Side-chain variation in a nanobody directed at an AB hydrolase-1 domain

The target is an AB hydrolase-1 domain-containing protein, and the sequence used here may represent just one domain of it. Its binding site combines a helical face, bearing aromatic, aliphatic and lysine side chains, with neighbouring loops rich in charged and polar groups.

Target sequence: MLFKTSDNVEINYQLTGKGKIIVLVNGFGAYQEIWSAQVPFLNKLEYQVLTYDHRNMGKSQRTEKGHTIERLTQDLNELTSFLKIKQAIFIGHSMGASIIFCLMKNNPKLVKQTLLIDQSPKMLNDENWKYGFMDYTKENYLKKCQERPRVHETYNGLNNNVYAKLMKAKKANPFNRKDNVDLLENHMSLDWRKVLETTTIPTTFFVAKESPYYREGYEKNLKQKNSRINSFIMSPTGHVIMAEIPQQFNIKLKDILK

Starting nanobody (VHH) sequence: QVQLVESGGGLVQAGGSLRLSCAASGFTDSIYLMNWFRRAPGKEREFVAGISGRRDKTFYTDSVQGRFTISRDHAKNTVSLQMNSLRPEDTAVYYCAAMSDSFLDSDFYWGQGTRVTVSA

The two are predicted to dock like this:
Amino acid sequence: MLFKTSDNVEINYQLTGKGKIIVLVNGFGAYQEIWSAQVPFLNKLEYQVLTYDHRNMGKSQRTEKGHTIERLTQDLNELTSFLKIKQAIFIGHSMGASIIFCLMKNNPKLVKQTLLIDQSPKMLNDENWKYGFMDYTKENYLKKCQERPRVHETYNGLNNNVYAKLMKAKKANPFNRKDNVDLLENHMSLDWRKVLETTTIPTTFFVAKESPYYREGYEKNLKQKNSRINSFIMSPTGHVIMAEIPQQFNIKLKDILK
Amino acid sequence: QVQLVESGGGLVQAGGSLRLSCAASGFTDSIYLMNWFRRAPGKEREFVAGISGRRDKTFYTDSVQGRFTISRDHAKNTVSLQMNSLRPEDTAVYYCAAMSDSFLDSDFYWGQGTRVTVSA
């Protein structure tokens, strides 16, 4: 299904099932097919599930316009308004979690509850913050973003069914990292700690024990400042928790949504 | 510069075996997803087998499950596809493909392919 943004960018989305609305928000360079283990599970729990591909990714239009978290957040605002969604549960992976942080700042009434998968609220490390993205700092991140990280993003590899769907999607609709380095730089530069420290929205972090990107501890730092923050450390899993260990993730997800 | 060179294709009778190999150069570690794809005459390129993650998890398309085995040698940066119990429908050009084990880059690096012909 297609939706056109206010700046004339076509967004591919899927809306399936009936009931309370859950919105699944992709990470950088990802495809809505990454959620293929969640969509049918949530539909069986009587949730209506919205998935979509970000601009410049997946089946959505390629464009040089709006390579910022704020524009991607506005795309989400416009999509939910187009679909007449007044409130929903938001689940975000990586950059998708940062889009939800931005949404919590800009349109908090839309967000009933949020679940966030392996994303630190601040990606640049400094003397007082060691929970950023790898070894990236304000001084080095522009240079480091030019090259892909030399890490295994996953610990277990993806679940077989998710892997198959993802390989098909990647082949059909390749992602061009070079054309999106500016989005990555924008994403890296932002600090969402104040949003999370002050929010009244029920917020749960899923922390990947074997993440190559983030060490655990940012979730405890946030909890100390806001009692509404909850977290679960998932292991063994790398960055893509919901696709590496979907059965364990879905069980925990069901318990949280009760 | 990343280069992938396939070898081991050829003509084989149904029921026979072949071992394909893919030598990778231009990267110095094992962080890439390594895959085999194939293109049968008049058809689109299709996924056959993959090996990924820090623990070398393997995946196979249904039509080759139990007959084909993917493996890799991290020290040599090579991936192999052992093809047993070959059938005429396995006739295709087989391509080695690599991509980063990361959502930050989804472009495939492709080899030139190696031809496999399975005669009845």
């Amino acid at each position: 299904m297609l939706f056109k943004t206010s700046d004339n960018v076509e967004i591919n989305y899927q809306l399936t099932g009936k009931g309370k609305i859950i919105v699944l928000v992709n990470g950088f360079g990802a495809y809505q097919e990454i959620w293929s283990a969640q969509v049918p599970f949530l539909n069986k729990l009587e949730y209506q599930v919205l998935t979509y591909d970000h601009r410049n990714m997946g089946k959505s239009q390629r464009t040089e316009k709006g390579h910022t978290i704020e524009r991607l957040t506005q795309d989400l605002n416009e999509l939910t308004s187009f679909l007449k969604i007044k409130q929903a549960i938001f689940i975000g992976h990586s950059m998708g979690a940062s889009i939800i942080f931005c949404l919590m700042k800009n349109n908090p009434k839309l967000v009933k509850q949020t679940l966030l998968i392996d994303q630190s609220p601040k990606m640049l490390n400094d003397e007082n913050w060691k929970y950023g993205f790898m070894d990236y700092t304000k001084e080095n991140y522009l240079k480091k973003c030019q090259e892909r990280p030399r890490v295994h993003e996953t610990y277990n590899g993806l679940n077989n069914n998710v892997y198959a769907k993802l390989m098909k999607a990647k082949k059909a609709n390749p992602f061009n990292r070079k054309d999106n380095v500016d989005l990555l730089e924008n994403h890296m530069s932002l600090d969402w700690r104040k949003v999370l420290e002050t929010t009244t929205i029920p917020t749960t972090f899923f922390v990947a024990k074997e993440s190559p990107y983030y060490r655990e501890g940012y979730e405890k730092n946030l909890k100390q400042k806001n009692s509404r923050i909850n977290s679960f450390i998932m292991s063994p899993t790398g960055h893509v928790i919901m696709a590496e260990i979907p059965q364990q993730f879905n069980i925990k997800l069901k318990d949280i949504l009760k | 510069q990343v280069q992938l060179v396939e070898s081991g294709g050829g003509l084989v009778q149904a029921g026979g075996s072949l071992r394909l190999s893919c030598a990778a150069s231009g990267f110095t570690d094992s962080i890439y997803l390594m895959n085999w794809f194939r293109r049968a005459p008049g058809k689109e390129r299709e996924f056959v087998a993959g090996i990924s993650g820090r623990r070398d998890k393997t995946f196979y398309t249904d039509s080759v499950q139990g007959r084909f085995t993917i493996s890799r040698d991290h020290a040599k940066n090579t991936v192999s596809l052992q093809m047993n119990s070959l059938r005429p429908e396995d006739t295709a050009v087989y391509y080695c493909a690599a991509m980063s084990d990361s959502f930050l880059d989804s472009d495939f690096y492709w080899g030139q392919g190696t031809r496999v012909t399975v005669s009845a």

On the target, Y163, L166, M167, K170 and K171 form the helical face, while a long loop presents R148, R150, H152, E153 and Y155. The binder engages this site with all three complementarity-determining regions (CDRs) and several framework residues. All structures and outcomes here express how a predictive model sees the interface, and none is a laboratory measurement. Each round modifies the parent sequence, meaning the best design so far.

1. The edits are G to P at position 53, in CDR2, and Y to H at position 109, in CDR3. Predicted binding is much stronger. P53 rests against target H152, which glycine only grazes, while H109 makes no stable contact in place of the tyrosine's marginal one with target R148. Binder L33 also gains packing on target Y163. Neither edit can be credited separately, and both are carried forward.

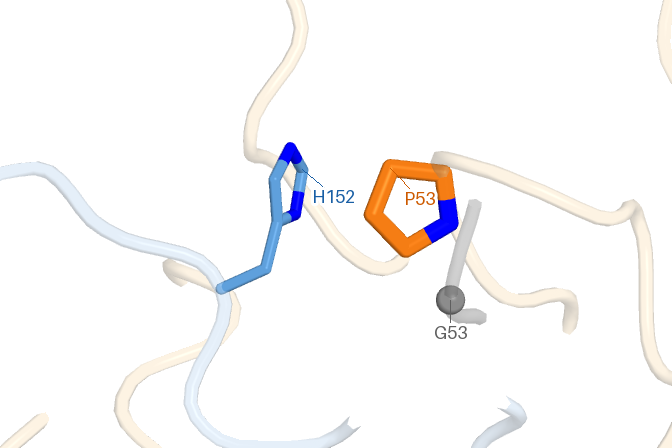
G to P at position 53 beside target H152, with the old binder laid onto the new pose, the old side chain in gray, the new in orange and the target in blue. Each close-up shows one of several predicted models, with close polar atoms joined by dashes; the discussion ignores those that don't recur across predictions.

2. In CDR3, D to N at position 101 accompanies F to I at position 103. The variant greatly underperforms in silico. Binder D101 hydrogen-bonds to target H152 and the E153 backbone, whereas the neutral N101 bonds to the backbone of target P149. Binder residue 103 still meets target L158, but its backbone bond moves from target E153 to K170. A loosened hold on the long loop may be responsible, and the parent sequence stands.

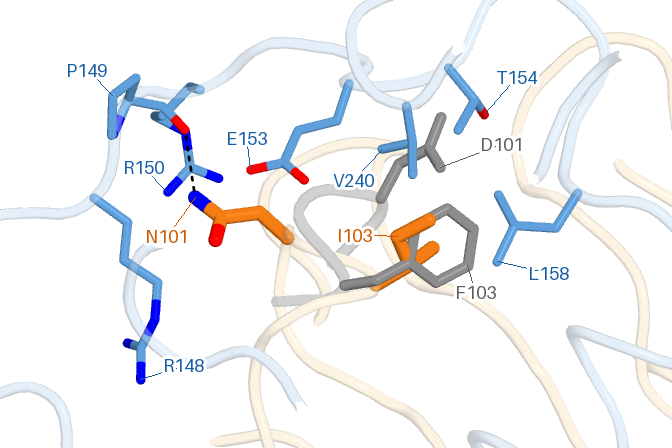
D to N at position 101 and F to I at position 103, with target P149, E153 and L158.

3. The same sites receive D to I at position 101 and F to L at position 103, giving a far poorer predicted binder. No reliable pose emerges, so new contacts cannot be assigned. Isoleucine cannot reproduce the aspartate's side-chain hydrogen bond to target H152, which may contribute. Both edits are dropped.

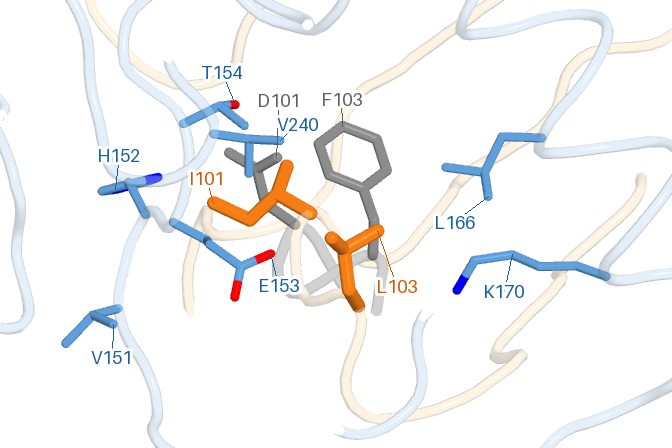
D to I at position 101 and F to L at position 103, near target H152, E153 and L166.

4. L to W at position 33, in CDR1, is paired with F to D at position 108, in CDR3. Predicted binding is much weaker, and the binder's placement becomes uncertain. In the parent sequence, which is retained, L33 lies against target Y163 and F108 against target M167 and K170. Tryptophan may crowd the helical face, while aspartate would remove nonpolar cover from it.

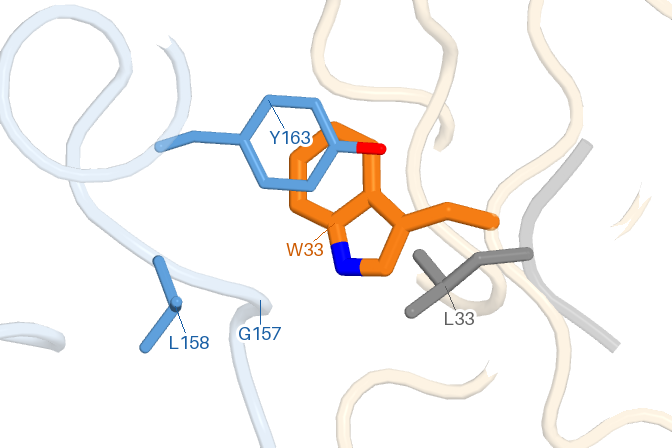
L to W at position 33, with target G157, L158 and Y163.

5. Combining R to S at position 55, in CDR2, with S to I at position 100, in CDR3, is predicted to weaken binding. Binder R55 lies along target Y155 and hydrogen-bonds to it and N156, whereas the short serine scarcely reaches N156. Position 100 makes little contact before or after, so the lost arginine seems the likelier cause. Neither edit is kept.

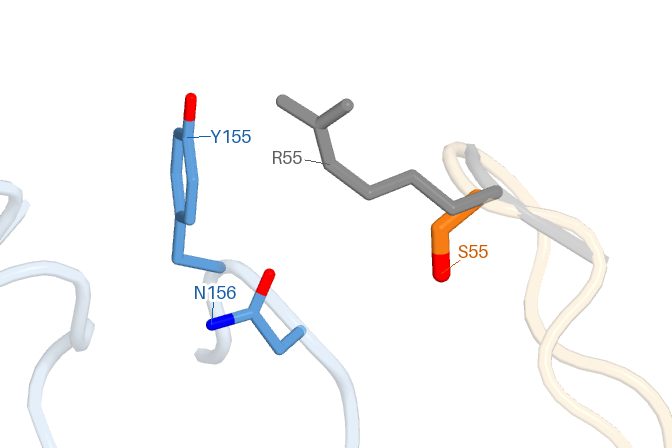
R to S at position 55 beside target Y155 and N156.

6. This round makes L to I at position 33, P to G at position 53 and F to I at position 103. The result outperforms the parent sequence in silico and replaces it. Binder I103 retains packing on target L158 and adds Y163, L166 and M167, plus a backbone bond to K170. Binder I33 still meets target Y163, while G53 largely releases target H152. The branched I103 appears to fit the helical face well, although it is not tested alone. Its presence here points to N101 as the likelier liability in round 2.

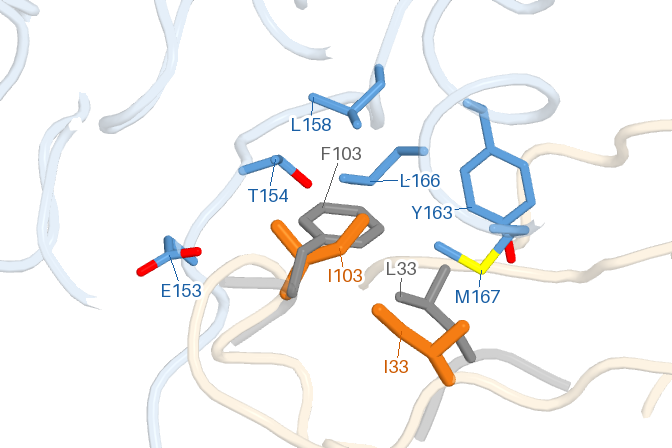
F to I at position 103 and L to I at position 33, with target L158, Y163, L166 and M167.

7. With G to A at position 50, in CDR2, and D to I at position 105, in CDR3, predicted binding is far weaker. The complex cannot be modelled with confidence. Isoleucine cannot form the salt bridges that binder D105 makes with target R148 and R177, and alanine adds bulk where G50 just brushes target Y163. Either could matter, and both are discarded.

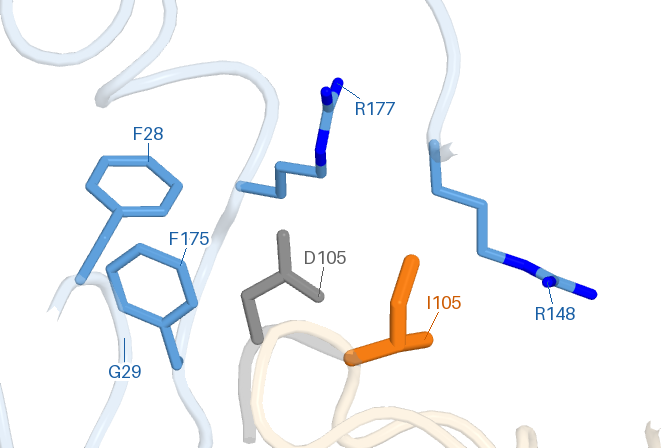
D to I at position 105 among target F28, R148, F175 and R177.

8. Two CDR3 edits, M to L at position 99 and D to T at position 105, yield a better predicted binder. L99 preserves packing on target M167 and K170. T105 gives up both salt bridges but stays against target F28 and F175 and hydrogen-bonds to R148. Binder S100 gains bonds to target R148 and R150, while binder D101 shifts from target H152 and E153 to R148. This rearranged polar network may outweigh the lost charge pairing. The variant becomes the parent sequence.

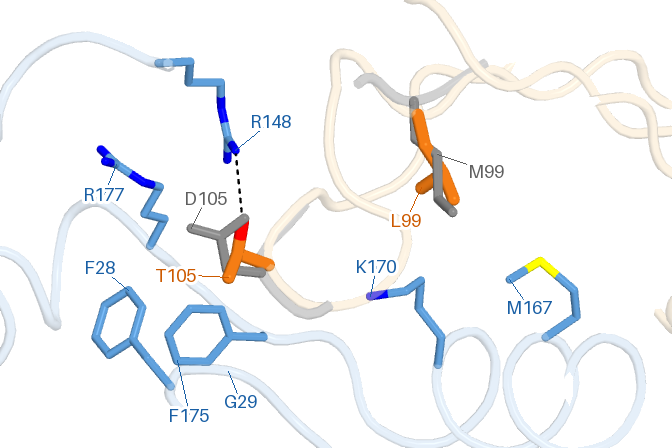
M to L at position 99 and D to T at position 105, with target F28, R148, M167, K170 and F175.

9. G to A at position 50 is combined with L to M at position 99 and T to D at position 105. The variant underperforms heavily in silico, lacks a dependable pose and is set aside. It differs from the round 6 design only by A50, which ties the loss of a defined pose to one methyl group. Space near target Y163 may be tight, or the binder's own fold may favor glycine.

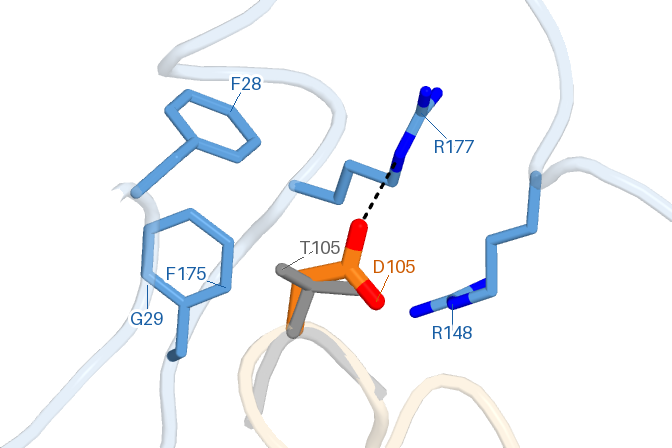
T to D at position 105, with target F28, R148, F175 and R177.

10. The edits are D to W at position 29 and Y to Q at position 32, in CDR1, with R to S at position 54, in CDR2. Together they are predicted to weaken binding greatly. W29 replaces a salt bridge to target R150 with packing, S54 loses target Y155, and binder I31 loses target R150, V151 and H152. A new hydrogen bond from binder Q32 to target H152 apparently cannot compensate, and the parent sequence remains.

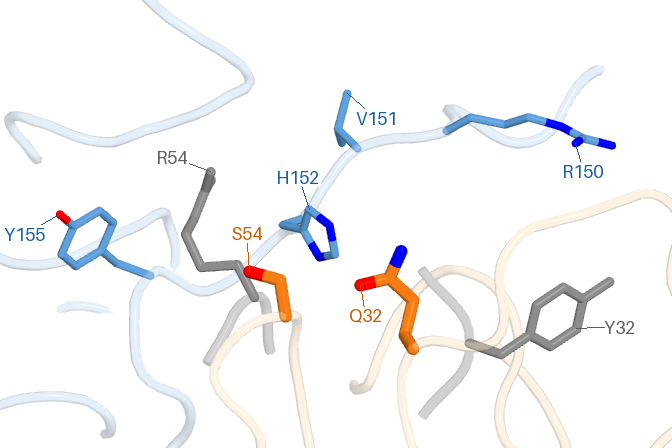
Y to Q at position 32 and R to S at position 54, near target R150, H152 and Y155.

11. I to V at position 33, S to G at position 102 and T to G at position 105 produce a much poorer predicted binder. V33 still touches target Y163, but G102 forfeits the side-chain bond to target E153, and G105 only skims target F28, R148 and F175. Two glycines may also make CDR3 too flexible. None of the edits is retained.

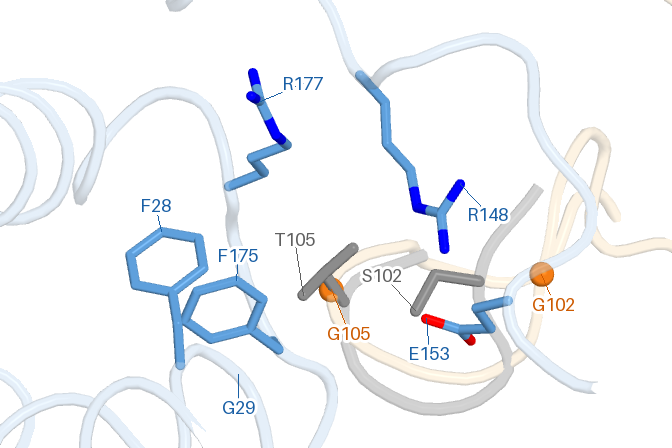
S to G at position 102 and T to G at position 105, with target F28, R148, E153 and F175.

12. Pairing G to A at position 50 with T to D at position 105 leaves predicted binding much weaker. Here A50 does fit against target Y163, and D105 regains a salt bridge to target R177. However, binder D101 returns to target H152 at the cost of its salt bridge to R148, and binder S100 loses its backbone bond to target R150. Partial undoing of the round 8 network may explain the decline, and the pair is rejected.

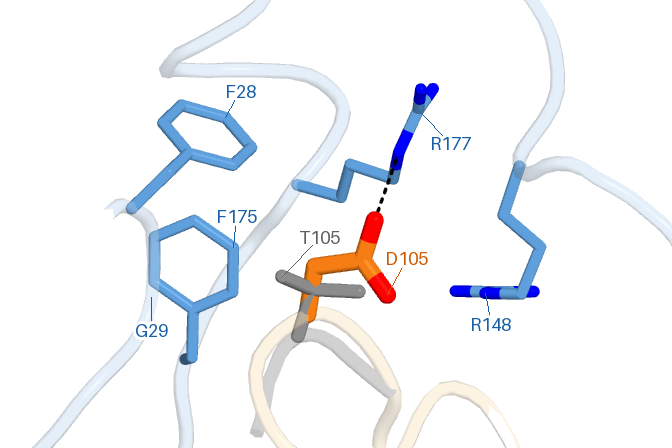
T to D at position 105 beside target F28, R148, F175 and R177.

13. In CDR3, S to I at position 102 joins F to M at position 108. This variant underperforms by a wide margin in silico and is not kept. I102 trades a hydrogen bond to target E153 for packing, and binder S100 loses its bonds to target R148 and R150. M108 meets the same target residues as phenylalanine, so the contacts point toward polar losses, though the missing ring could also matter.

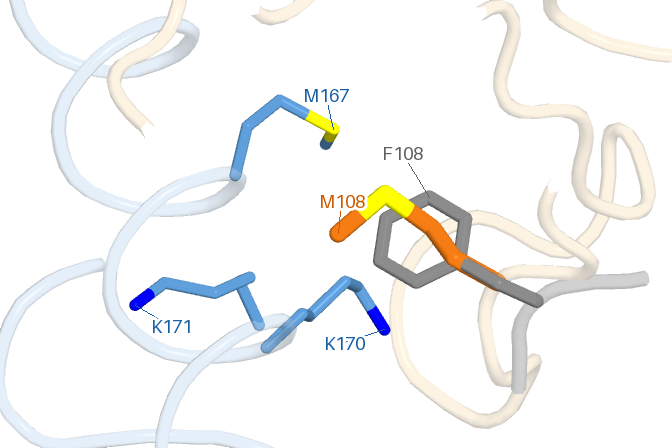
F to M at position 108, with target M167, K170 and K171.

14. G to A at position 50 and D to N at position 101 are predicted to weaken binding sharply. No trustworthy pose results. Asparagine lacks the charge behind the salt bridge from binder D101 to target R148, but its effect cannot be separated from that of A50. The parent sequence is unchanged.

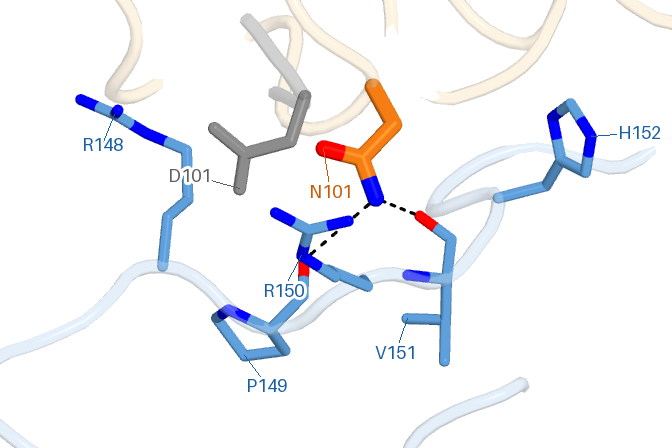
D to N at position 101 near target R148, R150 and H152.

The best design overall comes from round 8. It is a far better predicted binder than the starting nanobody, with a confidently modelled interface, and differs from it by I33, L99, I103, T105 and H109.

Final sequence: QVQLVESGGGLVQAGGSLRLSCAASGFTDSIYIMNWFRRAPGKEREFVAGISGRRDKTFYTDSVQGRFTISRDHAKNTVSLQMNSLRPEDTAVYYCAALSDSILTSDFHWGQGTRVTVSA

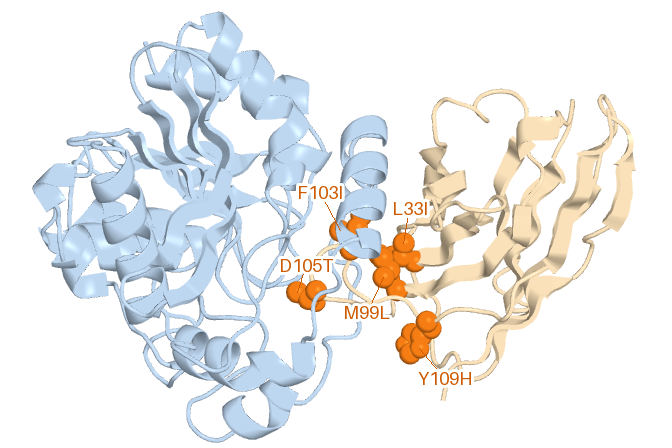
The whole final complex, with the target pale blue, the binder pale orange and side chains that differ from the start as orange spheres.

Against the target's helical face, the predictions favor nonpolar cover: aliphatic side chains at binder positions 33, 99 and 103, alongside aromatic F37, F47, F59 and F108. Along the long loop they favor mostly polar partners, with binder D29 and D101 pairing with target R150 and R148, binder S100 and S102 bonding to target R148 and E153, and binder R54 and R55 reaching target Y155. Threonine at binder position 105 combines packing on target F28 and F175 with hydrogen bonding to R148.

The predictions disfavor alanine in place of binder G50 most consistently. They also argue against removing the charge at position 29 or 101, shortening the CDR2 arginines, placing glycine at 102 and 105, enlarging position 33 to tryptophan or replacing F108. Because these edits occur in combinations, most single-position preferences remain inferences.